The target is a bacterial CBS domain-containing protein.

Target sequence: MLRSVDLKDYMLTKPVVISANAHLFEAIDLIVKNRVSGLCVVDEKGHLQGILSELDCMRGILNATYHQDSAGEVAKYMVTEHINCARPGDDIVNIAQDMLSKGQRRRPVIDENGKLVGQITCRRILAAVKSFNATAVPA

Starting minibinder sequence: GEAEFFDYAFEVGVMILVAYRQGISHPEFFAIMARLSPKFRRHYPRLYEAFMGDSDELDRDDDQ

The predicted pose of the binder on its target:
């Protein structure tokens, strides 16, 4: 049986998300609780607004400590520029190569309207690699 | 450390995908790389268990 190369068959379909208006410590709690290294930031309709990494959160905490201010909201620290997104029908081999070349560990998956529908990670790609071994047994 | 191994394992995983698309099986890929790459040989038992064997260290949920 040939294995699908469609990204949607391997992606996480329920990525951990947060609002841009959430307090930064809410983001940290989600990262720790869900054992992830980053979050997708979405609006109330589920459209992608940005990404927020564990490092972005740490930068925000350090900034607040240095300036003796509150940590503030996700919006202040989230990345909104140059977000490399994928689509559900993308080829997983091409996506994996691009993620490797750019040093990315995760990529949001969005539909044609910008709505977040999933997330592809290094671990999900490695799971796909393992699954291909099960179908790669030659005659 | 563990992060360094994960990064190398991802690199290996991408090479396996490209090789697979070219008709090279996972066992064949492992044999080729064991001949050509000292770094691959140093990590061979762990890579083999992770990709070919029973270890879930590369694909378990939510860990980096």
């Amino acid at each position: 049986m040939l294995r699908s190369v469609d990204l949607k068959d391997y992606m996480l379909t329920k990525p951990v998300v947060i609002s841009a208006n959430a307090h930064l410590f809410e983001a940290i709690d989600l990262i720790v609780k869900n054992r992830v290294s980053g979050l997708c930031v979405v609006d109330e309709k589920g459209h992608l607004q940005g990404i927020l990494s564990e490092l972005d959160c740490m930068r925000g905490i350090l900034n607040a400590t240095y300036h003796q201010d509150s940590a503030g909201e996700v919006a202040k620290y989230m990345v909104t520029e140059h977000i490399n997104c994928a689509r559900p029908g993308d080829d997983i081999v091409n996506i994996a190569q691009d993620m490797l070349s750019k040093g990315q560990r995760r990529r949001p998956v969005i539909d044609e309207n910008g709505k977040l529908v999933g997330q592809i990670t290094c671990r999900r790609i490695l799971a796909a690699v393992k699954s291909f071994n099960a179908t790669a047994v030659p005659a | 450390g563990e992060a360094e191994f994960f990064d190398y394992a991802f690199e290996v995983g991408v090479m396996i995908l490209v090789a697979y698309r070219q008709g090279i099986s996972h066992p064949e890929f492992f044999a080729i790389m064991a001949r050509l790459s000292p770094k691959f040989r140093r990590h061979y038992p762990r890579l083999y268990e992770a990709f070919m064997g029973d270890s879930d260290e590369l694909d378990r949920d939510d860990d980096q």

All structures and binding outcomes here come from computer models of the complex, and none is measured.

## Variant 1

The binder edits are A3→E, H26→F and D62→E. Originally, A3 grazes target R105, H26 hydrogen-bonds to the backbone of target V129, and D62 rests against target R35.

The variant ranks better than the start and becomes the incumbent. E3 forms a salt bridge with target R105, F26 packs against target V129, F132 and N133, and E62 makes little contact. The new charge pair plausibly helps, though no edit is isolated.

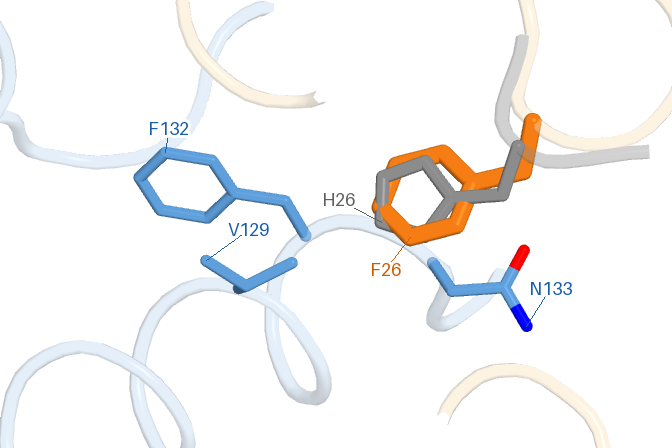
H26→F beside target V129, F132 and N133, with the old side chain gray, the new one orange and target residues blue. The close-ups each come from a single predicted structure, whose polar contacts are dashed; the text counts only contacts that most of the models share.

## Variant 2

Next come E11→S, R21→M and D63→S. Binder E11 lies against target L100, R21 pairs with target D91 and contacts V93, and D63 brushes target R35 and R123.

The predicted effect is strongly negative, and no reliable pose emerges. Lost packing and altered charge may both contribute.

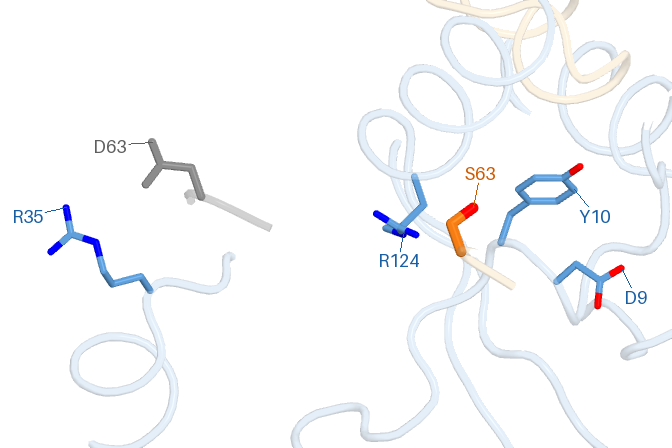
D63→S, overlaid on the earlier pose, with target D9, Y10, R35 and R124.

## Variant 3

I16→L changes a first-helix residue touching target V129, while L36→E changes a second-helix residue with no consistent target contact.

The pair is predicted to stabilize the complex and is carried forward. Binder L16 still meets target V129, and E36 makes no lasting contact, so the contacts do not explain the gain.

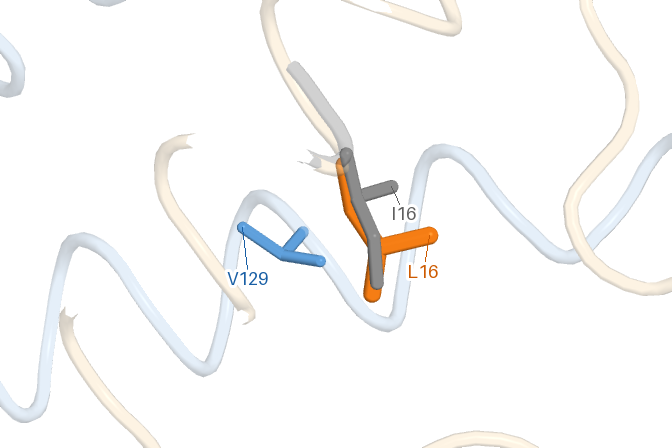
I16→L next to target V129.

## Variant 4

L17→D replaces a leucine nestled among target V93, V129 and F132. F26→I replaces the ring against target V129, F132 and N133.

This variant ranks far worse than the incumbent and cannot be placed with confidence. A likely cause is the cost of burying aspartate's charge among hydrophobic side chains, although isoleucine may add to the damage.

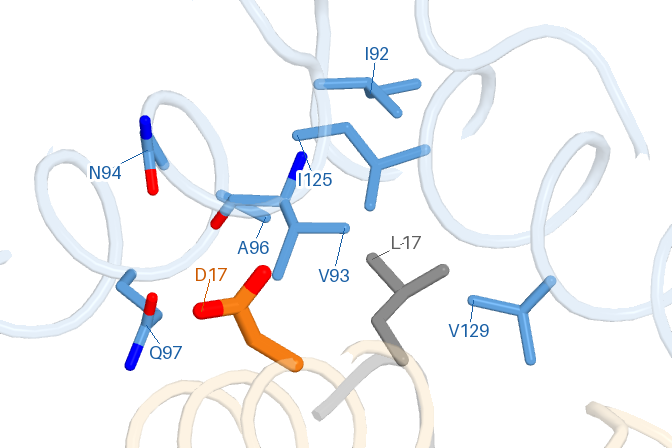
L17→D, overlaid on the earlier pose, with target residues including I92, V93 and V129.

## Variant 5

The edits are F10→Y, L16→F and D59→E. Binder F10 sits among target L100, C122, I125 and L126, L16 touches target V129, and D59 contacts target A127 and pairs with K130.

Together they are predicted to be highly damaging. Binder Y10 adds a hydrogen bond to the backbone of target A96 and F16 retains its partner, but E59 disengages and F26 loses target V129. Crowding by larger side chains and the lost salt bridge may outweigh the new bond.

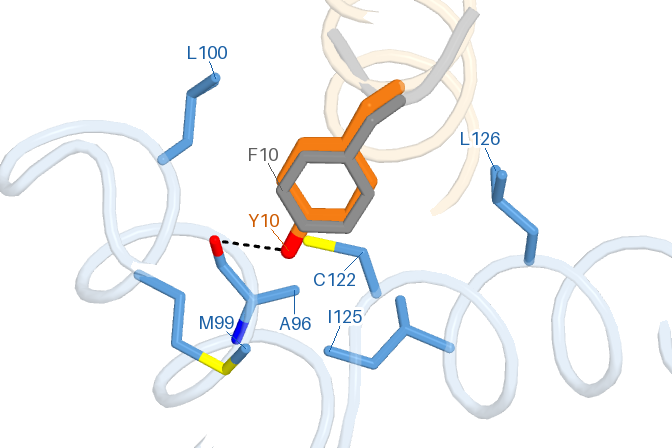
F10→Y among target A96, M99, L100, C122, I125 and L126.

## Variant 6

R21→Y replaces the arginine paired with target D91. A50→L enlarges a third-helix residue whose backbone hydrogen-bonds to target K130.

The result ranks far worse. With no dependable pose, there are no new contacts to interpret, and either edit could be responsible.

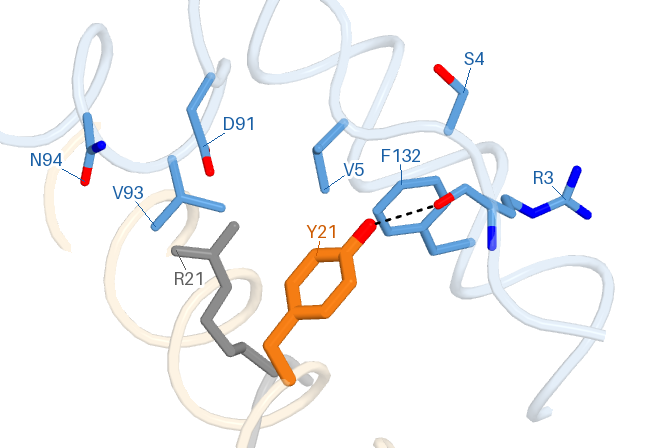
R21→Y with target residues including V5, D91, V93 and F132.

## Variant 7

F26→I is combined with R60→P. Binder F26 covers target V129, F132 and N133, while R60 holds a positive charge near target R123, which is also positive.

The edits are predicted to destabilize the complex greatly. Binder I26 keeps only target N133. P60 meets target R123, R124 and A127, but binder D59 loses its packing. The lost contacts, and perhaps proline's rigidity, appear to outweigh any relief from repulsion.

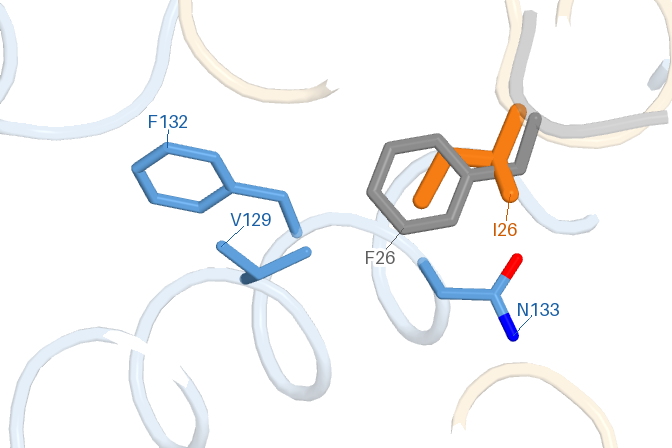
F26→I beside target V129, F132 and N133.

## Variant 8

S55→D, D59→A and E62→D all lie in the binder's tail. S55 bonds through its backbone to target K130, D59 pairs with that lysine, and E62 pairs with target R123 in the incumbent.

The predicted effect is negative. Binder D55 and D62 preserve their predecessors' polar links, whereas A59 touches only target A127. Losing the lysine salt bridge is one reasonable explanation.

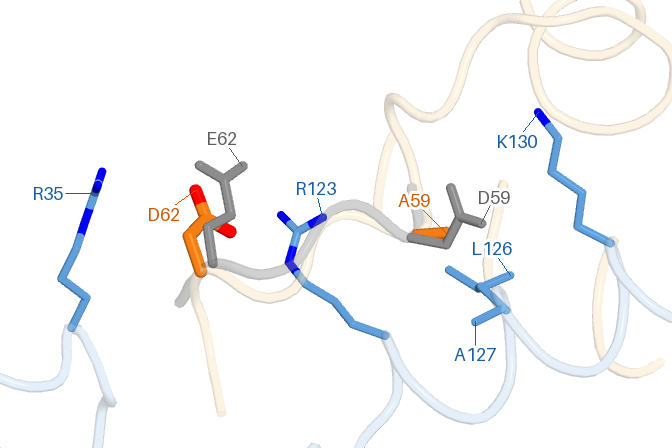
D59→A and E62→D with target R35, R123, L126, A127 and K130.

## Variant 9

F6→W enlarges a ring lying against target C122, R123 and L126. D63→E lengthens a residue whose backbone bonds to target R123.

This combination ranks far worse. Binder W6 loses target C122, E63 only skims target R35 and V36, and binder L58 and D59 shed contacts. Tryptophan may fit poorly, and either edit could displace the tail.

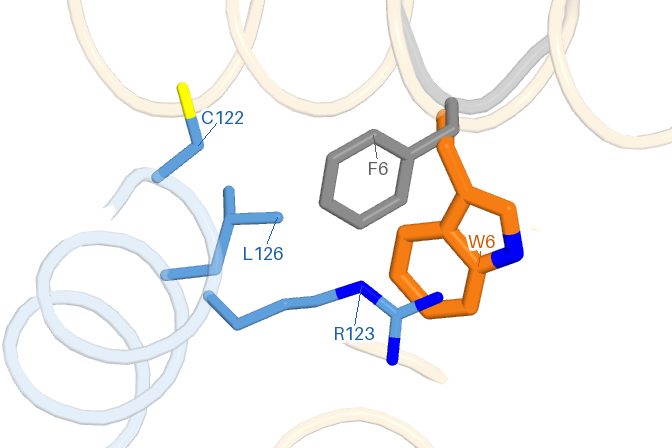
F6→W against target C122, R123 and L126.

## Variant 10

E11→Y, A50→Y and E57→Y introduce three tyrosines. Binder E11 touches target L100, while the backbones of A50 and E57 bond to target K130 and R123, respectively.

The set is predicted to be damaging. Y11 retains target L100 and Y50 lies against target L126 and K130, but both backbone bonds disappear, and Y57 finds no stable partner. The added bulk seems a poor substitute for these polar links.

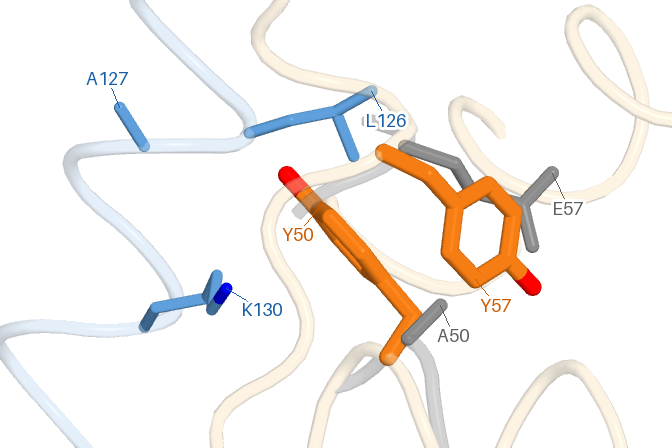
A50→Y and E57→Y with target L126, A127 and K130.

## Variant 11

Here F10→Y accompanies E62→W and D63→Y. Binder F10 occupies the hydrophobic patch around target I125, and E62 and D63 both engage target R123.

The predicted effect is strongly negative, leaving the binding pose uncertain. Burying a hydroxyl and removing two acids near an arginine could each be costly.

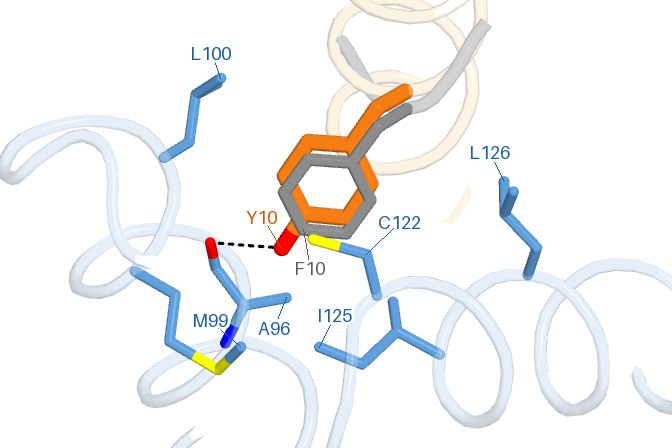
F10→Y with target residues including L100, C122, I125 and L126.

## Variant 12

The edits are E3→A, A50→L and E62→D. Binder E3 and E62 form salt bridges with target R105 and R123, and the A50 backbone bonds to target K130.

Against the incumbent, this ranks far worse. All three links vanish: binder A3 loses contact, L50 scarcely reaches target K130, and D62 shifts to target R35. Leucine at position 50 now features in two large losses, which makes it suspect without isolating it.

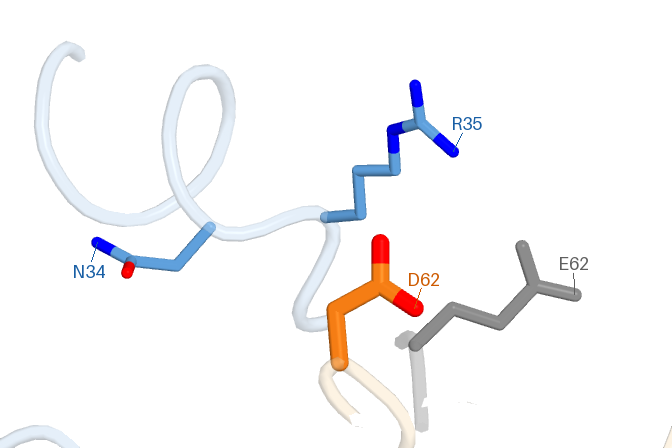
E62→D near target N34 and R35, with the old binder overlaid on the new pose.

## Variant 13

A9→Y, D63→F and Q64→V come together. Binder A9 grazes target L126, the D63 backbone bonds to target R123, and Q64 touches target L12 and R123 while hydrogen-bonding to T121.

They are predicted to destabilize the complex. Y9 gains packing against target L126, but binder F63 and V64 are largely disengaged. The end of the tail seems to need polar side chains.

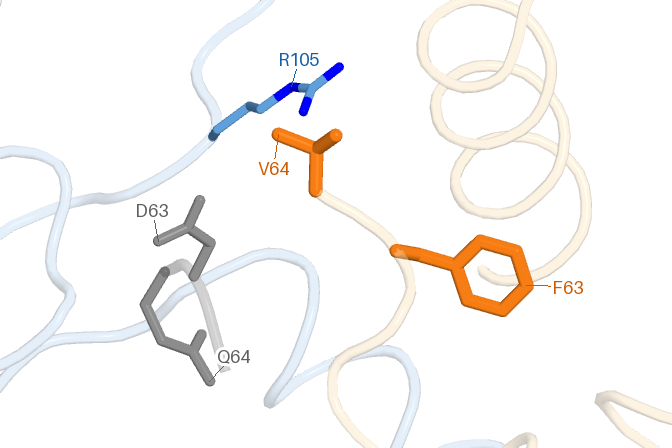
Q64→V and D63→F with target R105, the old binder overlaid on the new pose.

## Variant 14

This variant carries A9→L, F51→L and E62→D. Binder A9 lightly touches target L126, F51 rests on target L126 and V129, and E62 pairs with target R123.

It ranks worse. L9 now packs against target L126, but binder L51 and D62 make only glancing contacts. The gain at position 9 apparently cannot repay the lost ring and salt bridge.

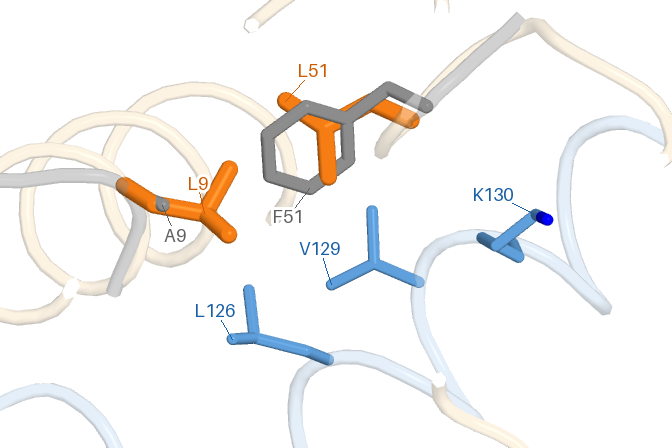
F51→L and A9→L near target L126, V129 and K130.

## Variant 15

E3→A and E36→L restore starting residues, and D56→K reverses a charge. Binder E3 pairs with target R105, E36 has no regular partner, and D56 brushes target K130.

The changes are predicted to be severely damaging. Binder A3 cannot form the salt bridge, and K56 puts a positive charge beside target K130. Both suggest a poorer electrostatic match to this basic surface.

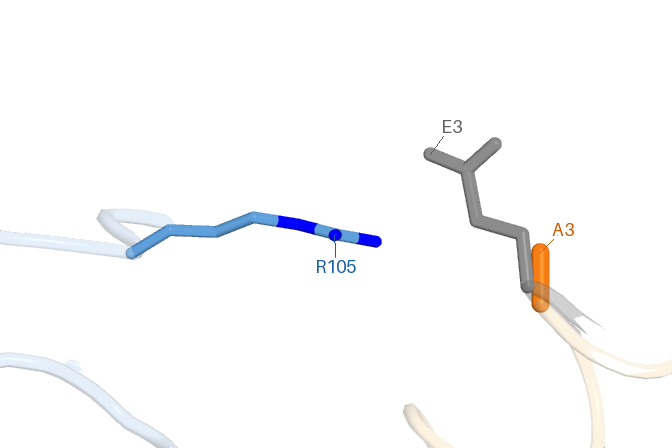
E3→A beside target R105.

## Variant 16

R21→Y is combined with the reversions F26→H and E62→D. Binder R21 engages target D91 and V93, F26 lies on target V129, F132 and N133, and E62 pairs with target R123.

The predicted effect is positive, making this the incumbent. Y21 packs against target L2, V5, V93 and F132 and hydrogen-bonds to the backbone of target R3 and S4. H26 regains its bond to target V129, and D62 pairs with target R35. Tyrosine's ring and hydroxyl seem suited to holding the target's N-terminus, suggesting that variant 6 suffers from A50→L or its different background.

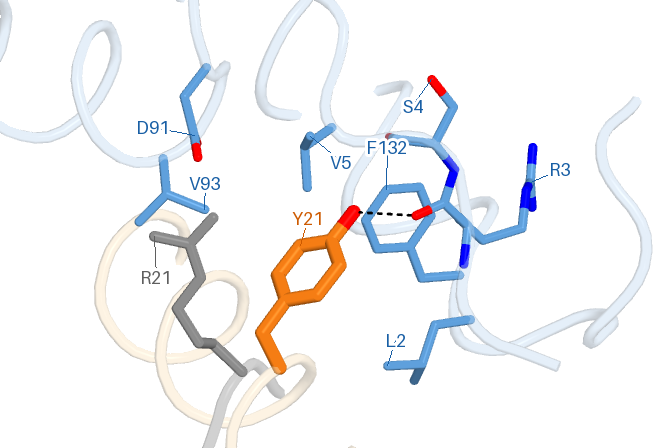
R21→Y among target L2, R3, S4, V5, D91, V93 and F132.

## Variant 17

Y21→R replaces the tyrosine at the target's N-terminus, and D59→A shortens a residue now touching target A127.

The pair is predicted to destabilize the complex substantially. Binder R21 recovers its salt bridge with target D91, but the tyrosine's N-terminal contacts disappear, Y20 loses target L2, and A59 makes only faint contact. This supports a role for Y21, although the tail edit may share the blame.

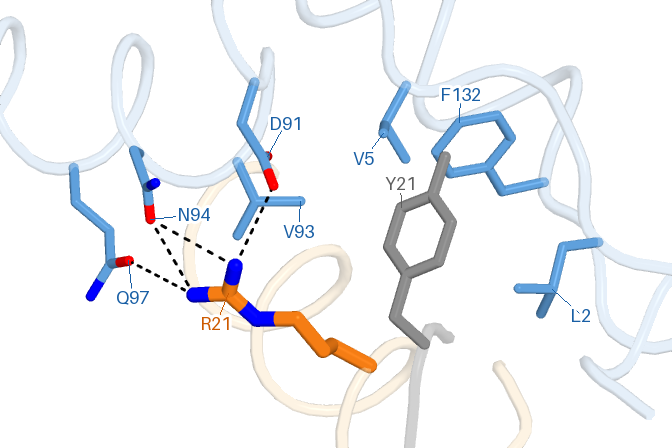
Y21→R with target residues including L2, V5, D91 and N94.

## Variant 18

G13→Y adds a ring where glycine just reaches target L126 and V129. Y20→I replaces a residue that contacts target L2, R3 and F132 and bonds to the R3 backbone.

The variant ranks far worse, with no trustworthy pose. Position 13 may lack room for a ring, and isoleucine has no hydroxyl to offer the target's backbone.

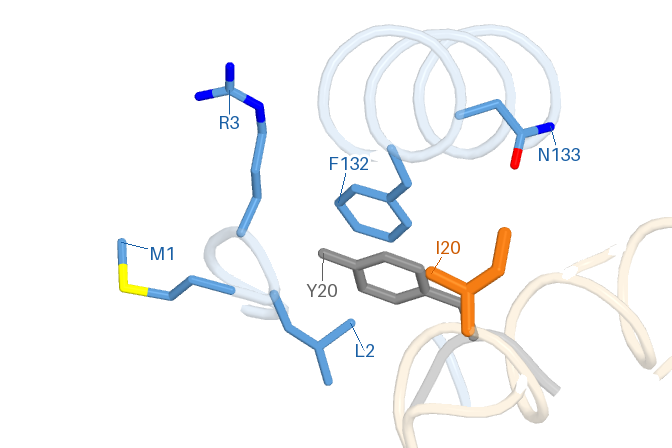
Y20→I near target M1, L2, R3, F132 and N133.

## Variant 19

F10→V shrinks the side chain among target L100, C122, I125 and L126. L58→Q changes a leucine that touches target L126 and bonds through its backbone to R123.

The predicted effect is strongly negative, and the model settles on no clear pose. Both edits probably strip hydrophobic cover from around target L126.

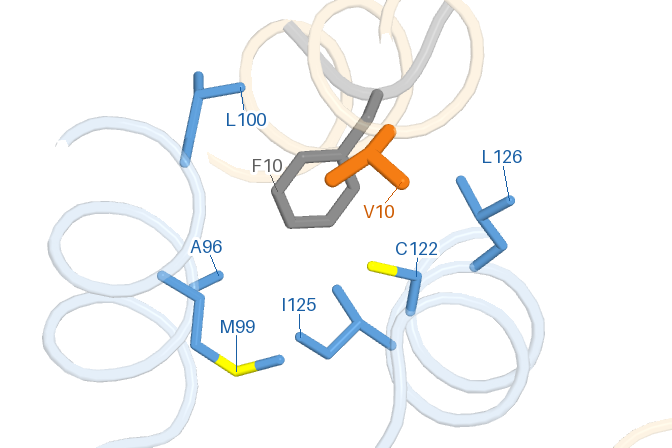
F10→V among target A96, M99, L100, C122, I125 and L126.

## What the predictions favor

Variant 16 is the best design and ranks far better than the start. It retains A3→E, I16→L, R21→Y and L36→E.

Final sequence: GEEEFFDYAFEVGVMLLVAYYQGISHPEFFAIMARESPKFRRHYPRLYEAFMGDSDELDRDDDQ

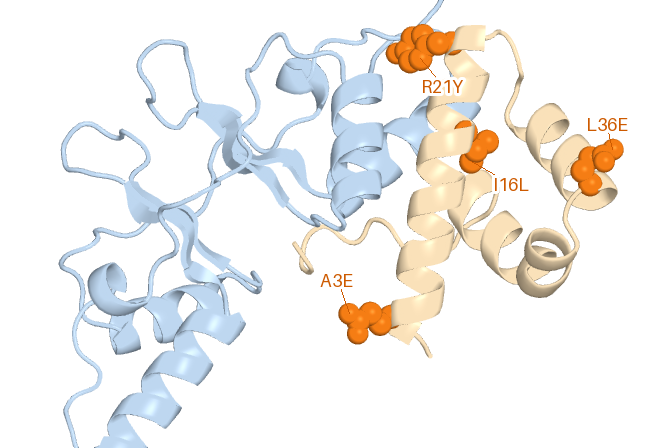
The final complex, with the target pale blue, the binder pale orange and side chains that differ from the start as orange spheres.

Because edits always come in groups, preferences at single positions remain inferences. The predictions favor a hydrophobic face built from binder F6, F10, V14, L16 and L17, supported by F51 and L58, covering the target helices that bear V93, L100, L126 and V129. At one edge, binder Y20 and Y21 offer aromatic packing and hydrogen bonds to the target's N-terminus. Binder position 26 accommodates histidine or phenylalanine, whereas isoleucine appears only in large losses.

Around this core, the favored binder is acidic and polar. E3 and D7 suit the region of target R105, while the tail makes backbone bonds to target R123 and K130 and salt bridges with target R35 and R123.

The predictions argue against charge at binder position 17, replacing the phenylalanines at 6, 10 and 51, enlarging G13 or A50, and making the tail more hydrophobic or more positive.